The binder covers a run of β-strands on SecB, a protein-export chaperone, here from an unclassified Chitinophaga, along with nearby helical and loop residues.

Target: MSDRIFNIENVSLDDIKITKASLENRMISNIHVDIKSLEISYGFEGAINTDHKLVKVTFWCNIESSNKEEGESVLNGHYNIDFLYKVQDLENWTYRSEGQTFIQADALVPLANISYSTARGIIYNRCLGTLLDKFILPILPTHELYDFFPGNTP

Starting binder, a 92-residue minibinder: MRSFLRRLREVARRRGGDADVVYFIAAGGHFESAMRHIIASILRQFAARGKISEEEAREIFREAMRELREAARSREEQRRFLEEFRRFLRSL

This is the structural model for those sequences.
Amino acid sequence: MSDRIFNIENVSLDDIKITKASLENRMISNIHVDIKSLEISYGFEGAINTDHKLVKVTFWCNIESSNKEEGESVLNGHYNIDFLYKVQDLENWTYRSEGQTFIQADALVPLANISYSTARGIIYNRCLGTLLDKFILPILPTHELYDFFPGNTP
Amino acid sequence: MRSFLRRLREVARRRGGDADVVYFIAAGGHFESAMRHIIASILRQFAARGKISEEEAREIFREAMRELREAARSREEQRRFLEEFRRFLRSL
């Protein structure tokens, strides 16, 4: 386990790109959607470039109605957002295993947390005036992010 | 180990070209929707690295979706599926 504390002051958020934003509704006569009935899934994917000190965090979110017609959701939202971070000391937070380079959770979780919080605002704004009006990504406790990332194993 | 995970492990060990490396996959929300997305993402990464063809990726995906649908039938099977899948990811 690393004795170091990840220093957020070494991080800049250099770019945000919405790479997917779609909403399809096949029930035009339906004027209201029960936000509590939505089936929502989301997650994170990442890539690093140690030589250029870059970490890309991709957040994805899929929103489907529980209301089905012919086995298919009648309301479908899909969002992908890329967050590009530059981390001055990135090489200190990576390790190699079996020919691959990995980033330690103690560095990655803060970036994922920033990405999630920012995505909440972006998606909220994108949903204004649509059938997903007032949809808000739930609060995600930080310990749940640690459940999905590799531990600090050099 | 589930059959599609064994196939994914075999593909992961193949030599491939340089491409973006997937380090972490975290997911929440609806089980079947989240796992479908994650499995599709892994297969796209393998294809981008030249480890599999589009046809092989579709075959593995169909097999994975059948097993995912079976696991989605109960909370106990969902937990077992997730445990095996996390173990697979840690072995990459």
């Amino acid at each position: 386990m690393s004795d170091r504390i990840f220093n957020i002051e070494n991080v800049s958020l250099d770019d945000i790109k919405i790479t997917k934003a779609s909403l399809e509704n096949r029930m035009i006569s339906n004027i209201h959607v029960d936000i509590k009935s939505l089936e929502i899934s989301y997650g994170f994917e990442g890539a690093i470039n140690t030589d250029h000190k870059l970490v890309k965090v991709t957040f994805w979110c899929n929103i489907e109605s529980s209301n089905k017609e012919e086995g298919e959701s009648v309301l479908n939202g899909h969002y992908n957002i890329d967050f590009l971070y530059k981390v001055q000391d990135l090489e200190n937070w990576t390790y190699r295993s079996e020919g691959q380079t990995f980033i330690q959770a103690d560095a990655l979780v803060p970036l994922a947390n920033i990405s999630y919080s920012t995505a909440r605002g972006i998606i909220y704004n994108r949903c204004l005036g649509t059938l997903l009006d007032k949809f808000i990504l739930p609060i995600l406790p930080t310990h749940e992010l640690y459940d999905f990332f590799p531990g600090n194993t050099p | 180990m589930r059959s599609f995970l064994r196939r994914l492990r075999e593909v992961a060990r193949r030599r491939g070209g340089d491409a973006d490396v997937v380090y972490f996959i975290a997911a929440g929300g609806h089980f079947e929707s989240a796992m479908r997305h994650i499995i599709a993402s892994i297969l796209r990464q393998f294809a981008a690295r030249g480890k599999i063809s589009e046809e092989e990726a579709r075959e593995i995906f169909r097999e994975a979706m059948r097993e995912l649908r079976e696991a989605a039938r109960s909370r106990e099977e969902q937990r077992r599926f997730l445990e095996e899948f996390r173990r697979f990811l840690r072995s990459l």

All structures and binding effects here are computed predictions, not measurements. Each variant is built on, and compared with, the best design so far. Residues are the binder's unless marked as the target's.

## Variant 1

Problem: Val22 grazes target Gly46, and Ile25 target Phe44, Glu45 and Phe148. Ala26 bonds backbone to backbone with target Phe44 and packs against target Phe148 and Phe149. Does Val22Pro+Ile25Gly+Ala26Met increase, decrease or preserve binding?

Solution: Predicted binding increases greatly, and all three swaps stay. Met26 moves its backbone bond to target Phe148 and reaches target Pro150. Val21 and Tyr23 gain hydrogen bonds to the target's backbone, while Phe24 loses packing. Proline's rigidity and glycine's flexibility may together reseat the strand.

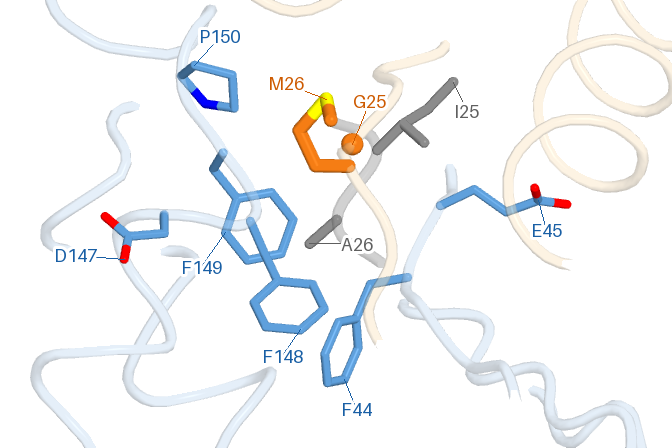
Ala26Met and Ile25Gly near target Phe44, Phe148 and Pro150, with old side chains gray, new ones orange and target residues blue. These views use one predicted model apiece and draw its polar contacts as dashes; a bond that most other predictions lack is treated as absent in the text.

## Variant 2

Problem: Ala19 brushes target Ile48 and Asn49; His37 packs against target Trp60 and hydrogen-bonds to target Asn62. Would you expect Ala19Leu+His37Gln to destabilise the complex?

Solution: Yes, the modelled complex is strongly destabilised. Leu19 adds nothing, and Gln37 keeps the packing but loses the bond, which may depend on histidine's ring geometry.

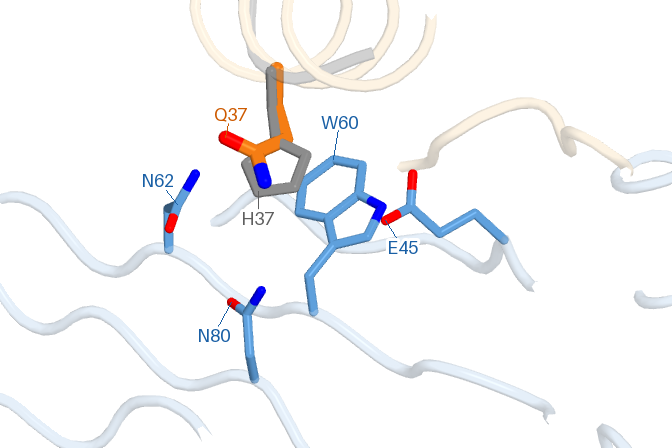
His37Gln beside target Trp60 and Asn62.

## Variant 3

Problem: Tyr23 hydrogen-bonds to the backbone of target Glu45, Gly46 and Lys56, and packs widely, including against target Leu108 and Phe149. Gly25 grazes target Phe44. How does binding shift with Tyr23Val+Gly25Ile?

Solution: Predicted binding shifts far downward. Val23 retains only the backbone bond among these contacts, probably lacking tyrosine's reach and hydroxyl. Ile25 adds little, and Val21 and Met26 lose their backbone bonds.

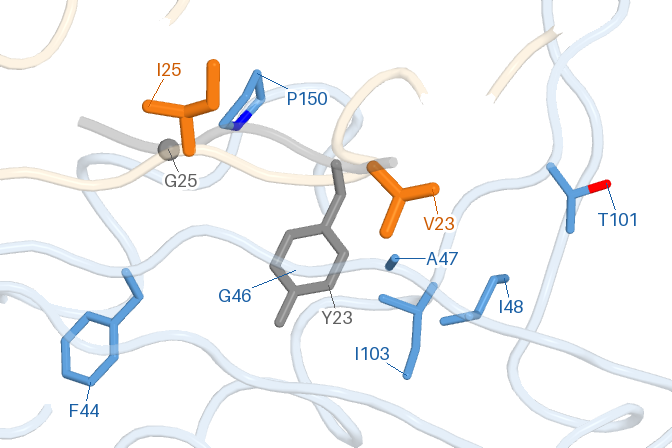
Tyr23Val and Gly25Ile near target Phe44, Gly46 and Ile48.

## Variant 4

Problem: Val21 pairs backbones with target Ile48; Ala34 lightly touches target Ser41 and Trp60. After Val21Leu+Ala34Met, is binding more or less avid?

Solution: Much less avid, by prediction. Leu21 loses steady contact, Tyr23 loses part of its hold, and Met34 gains nothing. Leucine may support the strand less well than β-branched valine.

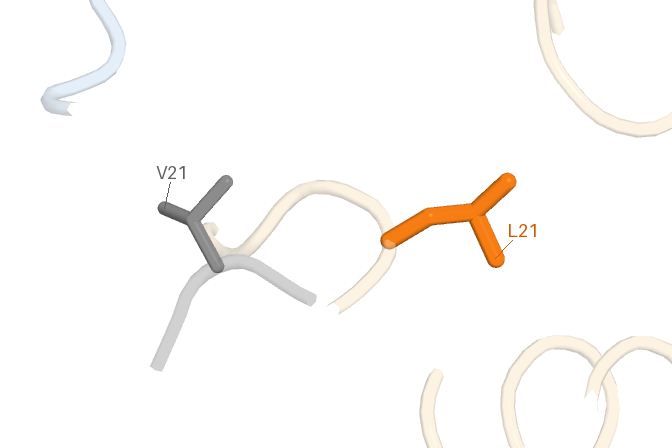
Val21Leu, with the old binder laid onto the new pose and no target residue close enough to draw.

## Variant 5

Problem: Gln45 skims target Glu45, and Leu89 rests on target Pro150. How would you classify the effect of Gln45Ser+Leu89Arg on binding?

Solution: A large predicted decrease. Ser45 has no steady contact, Arg89 only brushes the target, and Val21 and Tyr23 lose hydrogen bonds. Charged arginine may cover proline's nonpolar ring poorly.

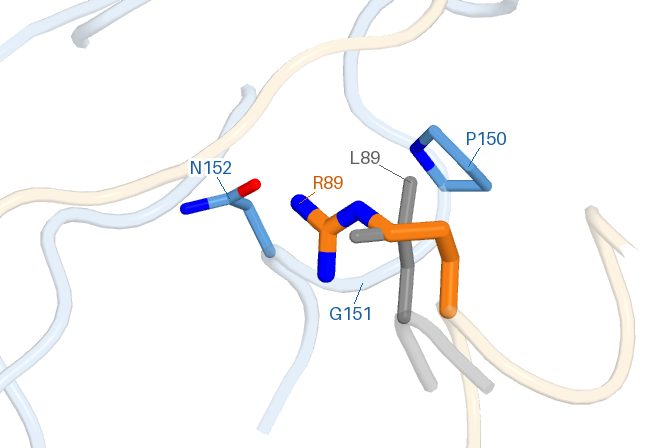
Leu89Arg near target Pro150, Gly151 and Asn152.

## Variant 6

Problem: Gln45 grazes target Glu45, while Arg86 packs against target Pro150. Should Gln45Leu+Arg86Ile destabilise the complex?

Solution: Yes, severely in the model. Leu45 loses touch with the target. Ile86 still packs, but Leu89 leaves target Pro150, suggesting a displaced helix. A new salt bridge from Arg36 to target Glu64 does not compensate.

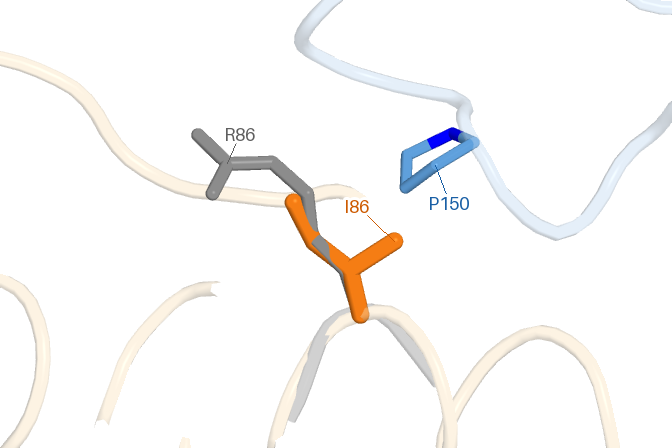
Arg86Ile beside target Pro150.

## Variant 7

Problem: Asp20 hydrogen-bonds to target Asn49, and Ser33 to target Ser41; Gly29 brushes target Ile40 through Tyr42. Can you tell how binding shifts with Asp20Thr+Gly29Asn+Ser33Val?

Solution: Far downward in the prediction, with no reliable placement of the binder. Valine cannot replace serine's hydrogen bond, and the loop may need glycine's flexibility, but neither cause is isolated.

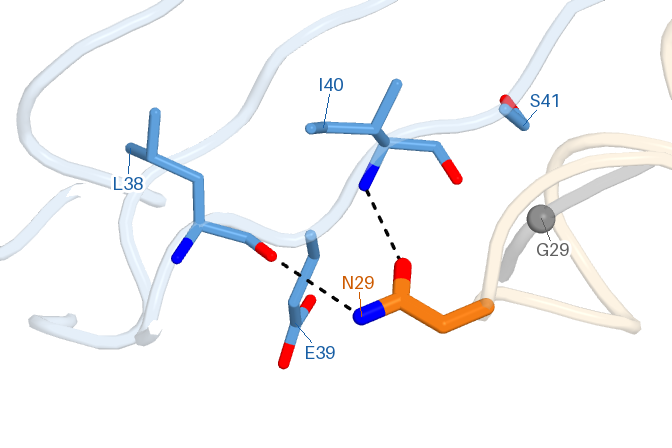
Gly29Asn near target Glu39, Ile40 and Ser41.

## Variant 8

Problem: His30 packs against target Glu39 and pairs backbones with target Ile40; Leu89 lies on target Pro150. Does His30Phe+Leu89Phe make binding more or less avid?

Solution: Far less avid, the prediction suggests. Both phenylalanines keep the old contacts, which therefore leave the drop unexplained.

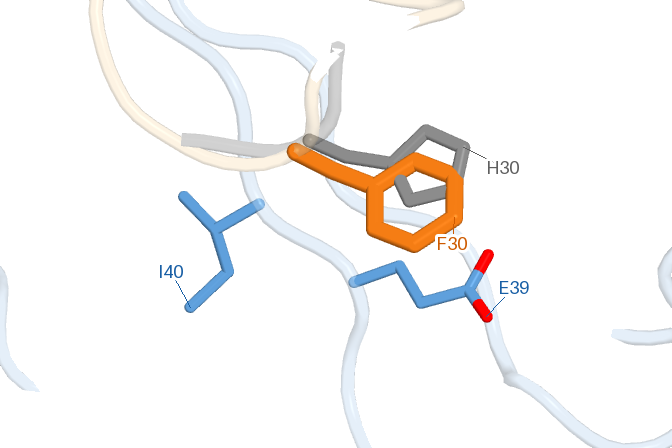
His30Phe beside target Glu39 and Ile40.

## Variant 9

Problem: Ala27 sits against target Trp60, and Arg86 against target Pro150. Is binding increased, decreased or unchanged by Ala27Gln+Arg86Gln?

Solution: Predicted binding is greatly decreased, and the binder's position becomes uncertain. Glutamine may be too large for the space beside the tryptophan, though losing Arg86 could also matter.

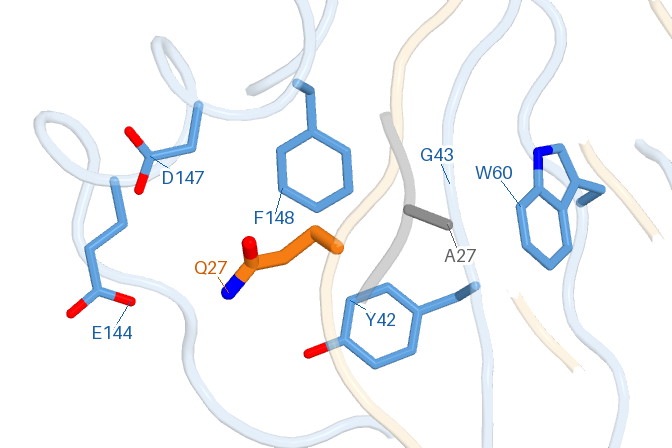
Ala27Gln near target Tyr42, Trp60 and Phe148.

## Variant 10

Problem: Val21 and Met26 bond to the backbone of target Ile48 and Phe148 respectively, and Ala27 packs against target Trp60. Would Val21Thr+Met26His+Ala27Val destabilise the complex?

Solution: Yes, a large loss of stability is predicted. All three contacts go, along with several of Tyr23's. His26 packs against target Tyr42, Phe44 and Phe148, suggesting that the bulkier loop sits differently.

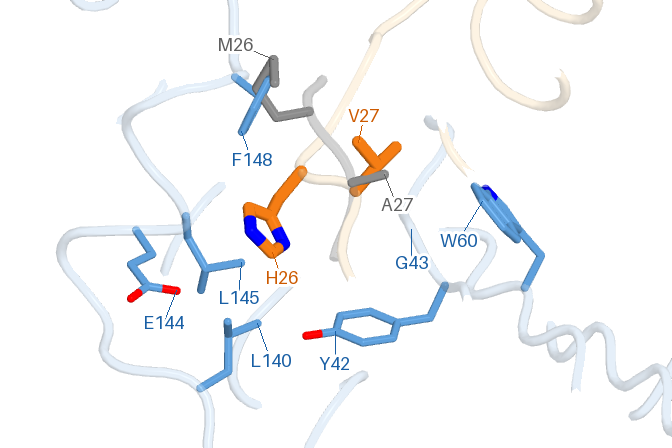
Met26His and Ala27Val near target Tyr42, Trp60 and Phe148, with the old binder laid onto the new pose.

## Variant 11

Problem: Gly25 skims target Phe44, Phe148 and Phe149; His37 engages target Trp60 and Asn62. Which way does Gly25Leu+His37Tyr shift binding, if at all?

Solution: Predicted binding falls steeply, and no trustworthy pose emerges. Both swaps add bulk, so either could crowd the interface.

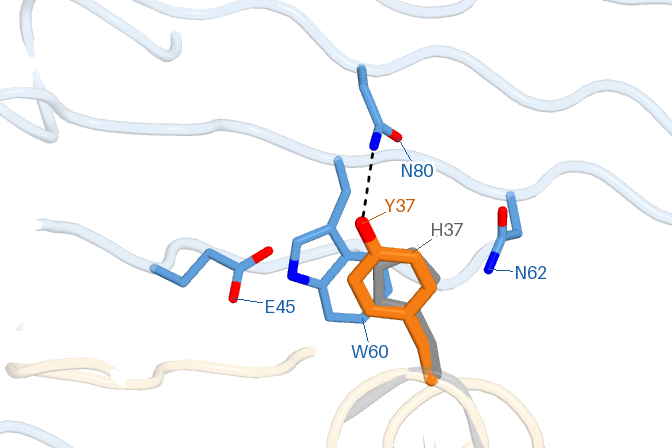
His37Tyr near target Trp60 and Asn62.

## Variant 12

Problem: Met26 packs against target Phe148 and Pro150, Ser33 bonds to target Ser41, and Leu92 grazes target Phe102. After Met26Phe+Ser33Arg+Leu92Arg, is binding more or less avid?

Solution: Much less avid, as modelled. Arg92 bonds to the backbone of target Gly151, and Arg33 trades its bond for a salt bridge with target Glu64. However, Arg33 nears positive target Lys68, Phe26 misses target Pro150, and Tyr23 loses a bond. These costs apparently outweigh the gains.

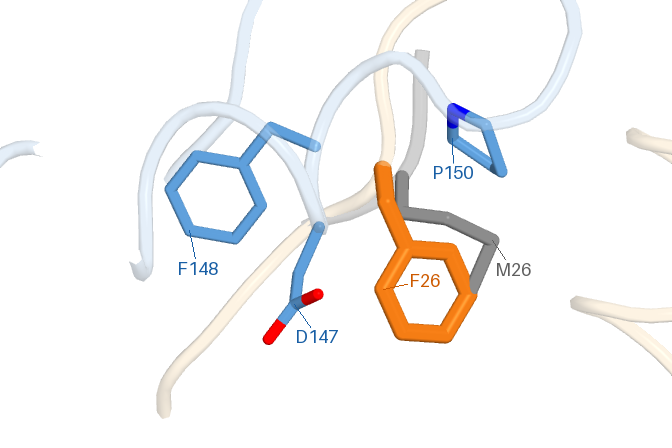
Met26Phe beside target Phe148 and Pro150.

## Variant 13

Problem: Gly28 and His30 pair backbones with target Tyr42 and Ile40 respectively, and His30 packs against target Glu39. Does Gly28Ala+His30Asn increase, decrease or preserve binding?

Solution: Predicted binding increases, and both swaps stay. Ala28 keeps its bond and packs against target Tyr42 and Phe148, while Asn30 touches only lightly. The added methyl plausibly fills a small gap between the rings.

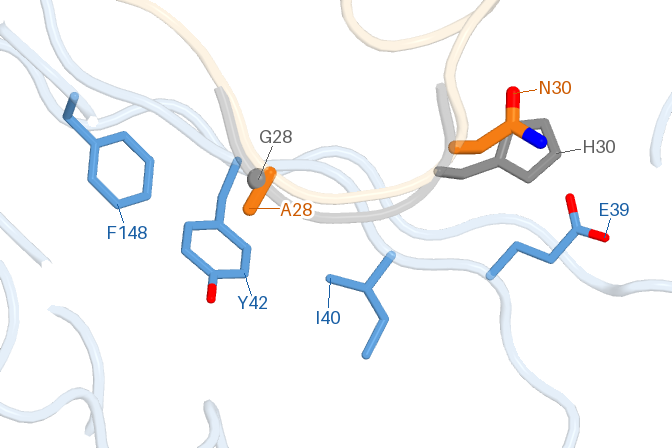
Gly28Ala and His30Asn beside target Glu39, Ile40, Tyr42 and Phe148.

## Variant 14

Problem: Gly25 now pairs backbones with target Phe44, and Ala28 nestles against target Tyr42 and Phe148. Do you expect Gly25Leu+Ala28Gly to destabilise the complex?

Solution: Yes, the computed complex is much less stable. The binder shifts, positions 21 and 25 lose their backbone bonds, and Gly28 lacks alanine's packing. Since earlier designs tolerate Gly28, crowding by Leu25 is the likelier main cause.

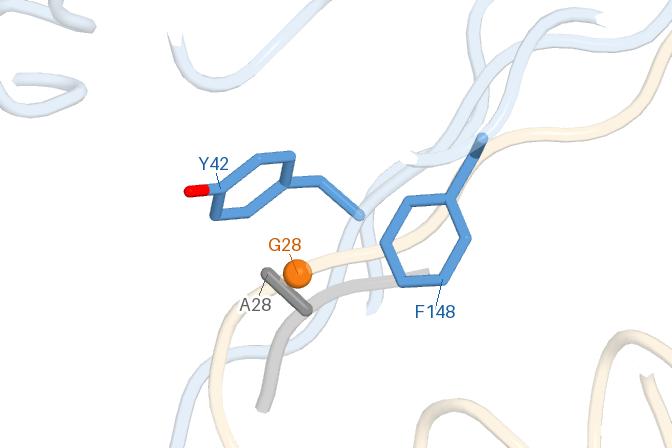
Ala28Gly beside target Tyr42 and Phe148.

## Variant 15

Problem: Val21 pairs backbones with target Ile48, and Ile38 brushes target Trp60. How does binding shift with Val21Thr+Ile38Ala?

Solution: Predicted binding shifts upward, and both swaps stay. The contacts are unchanged and do not explain the gain. Threonine preserves valine's branched shape, so variant 10's loss more likely stems from its loop swaps.

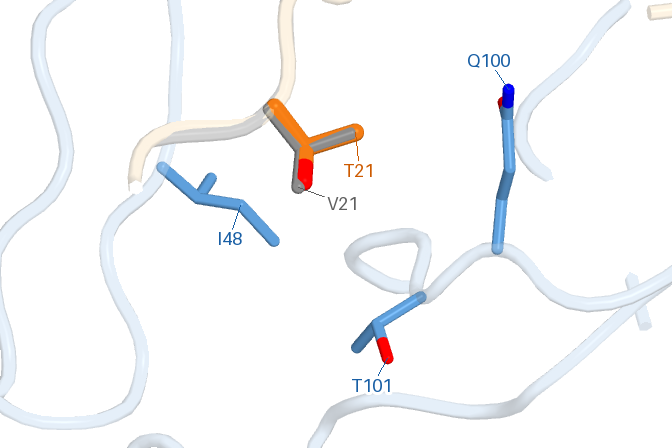
Val21Thr near target Ile48, Gln100 and Thr101.

## Variant 16

Problem: Thr21 pairs backbones with target Ile48, Pro22 grazes target Gly46 and Ala47, and His37 engages target Trp60 and Asn62. Does Thr21Glu+Pro22Asp+His37Gln leave binding more or less avid?

Solution: Less avid, in the prediction. Glu21 keeps its bond and adds packing against target Gln100 and Thr101, but Gln37 again misses target Asn62. That loss, or giving up proline's rigidity, may be responsible.

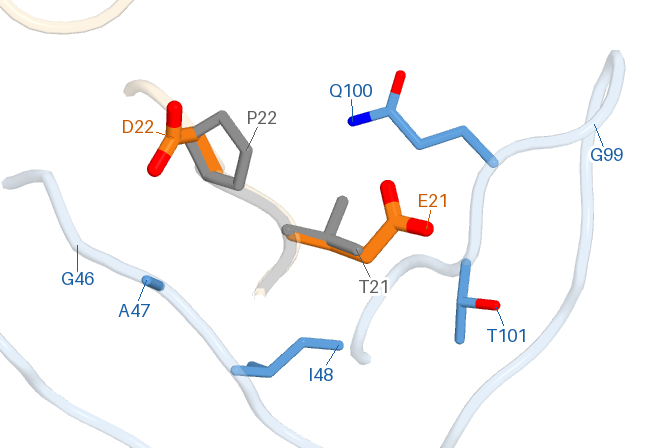
Thr21Glu and Pro22Asp near target Ala47, Ile48, Gln100 and Thr101.

## Variant 17

Problem: Tyr23 retains its broad packing and its bonds to target Glu45, Gly46 and Lys56; Phe24 touches the target lightly. How would you classify the effect of Tyr23Arg+Phe24Leu?

Solution: A large predicted decrease in binding. Arg23 keeps its backbone bond but turns toward target Phe102, Ile103 and Asn152. Leu24 loses steady contact, and Gly25 its bond. Arginine's charge probably suits tyrosine's partly hydrophobic site poorly.

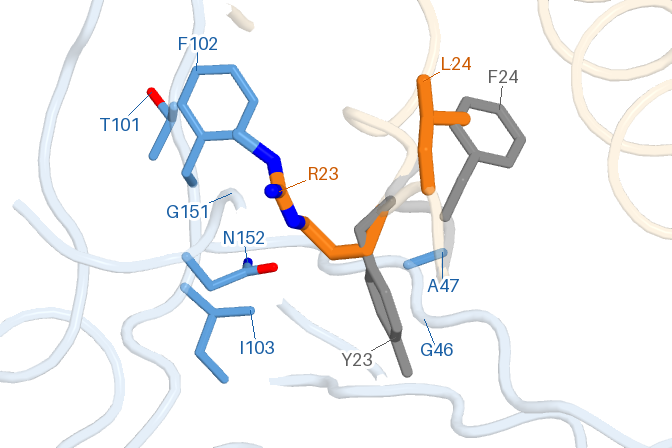
Tyr23Arg and Phe24Leu near target Gly46, Phe102, Ile103 and Asn152.

## Variant 18

Problem: Ala34 skims target Ser41 and Trp60, and Leu89 packs against target Pro150. Would Ala34Leu+Leu89Met destabilise the complex?

Solution: Yes, predicted stability drops sharply, with no dependable pose. Together with variant 4, this suggests little room at position 34, though neither swap is tested alone.

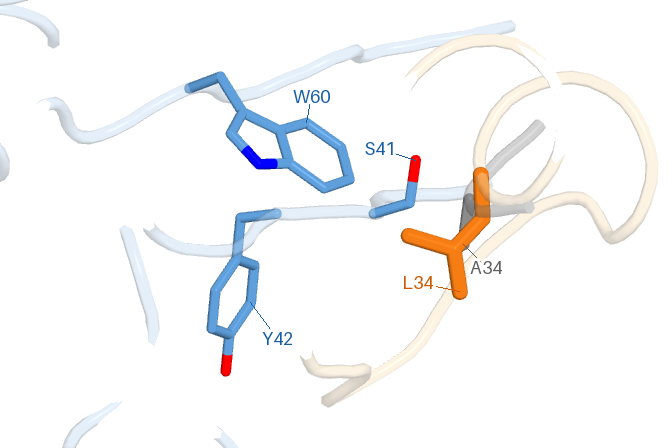
Ala34Leu near target Ser41, Tyr42 and Trp60.

## What the target wants

The best design overall is variant 15, which also carries the swaps of variants 1 and 13. Its interface is confidently modelled, and its predicted binding far exceeds the starting binder's.

Final binder: MRSFLRRLREVARRRGGDADTPYFGMAAGNFESAMRHAIASILRQFAARGKISEEEAREIFREAMRELREAARSREEQRRFLEEFRRFLRSL

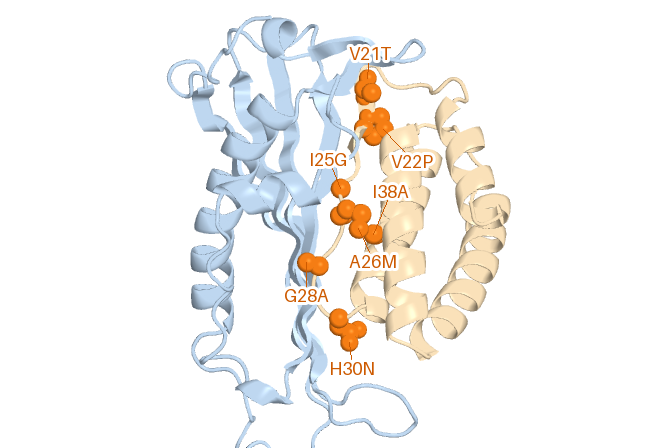
The final complex, with the target pale blue, the binder pale orange and side chains that differ from the start as orange spheres.

Because swaps come in groups, single-position preferences are inferences. The predictions favor backbone pairing along the target's strand, with Thr21, Tyr23, Gly25, Ala28 and Asn30 bonding to target Ile48, Gly46, Phe44, Tyr42 and Ile40 respectively. A β-branched residue at 21, proline at 22 and glycine at 25 appear to support this arrangement.

Among side chains, they favor tyrosine's ring and hydroxyl at 23, flexible methionine at 26, and small alanines at 27 and 28 against the target's aromatic rings. Ser33 and His37 supply hydrogen bonds to target Ser41 and Asn62, while Arg86 and Leu89 cover target Pro150.

They disfavor bulk at 25, 27 and 34, replacing Tyr23 or His37, and gaining a salt bridge at the expense of close fit.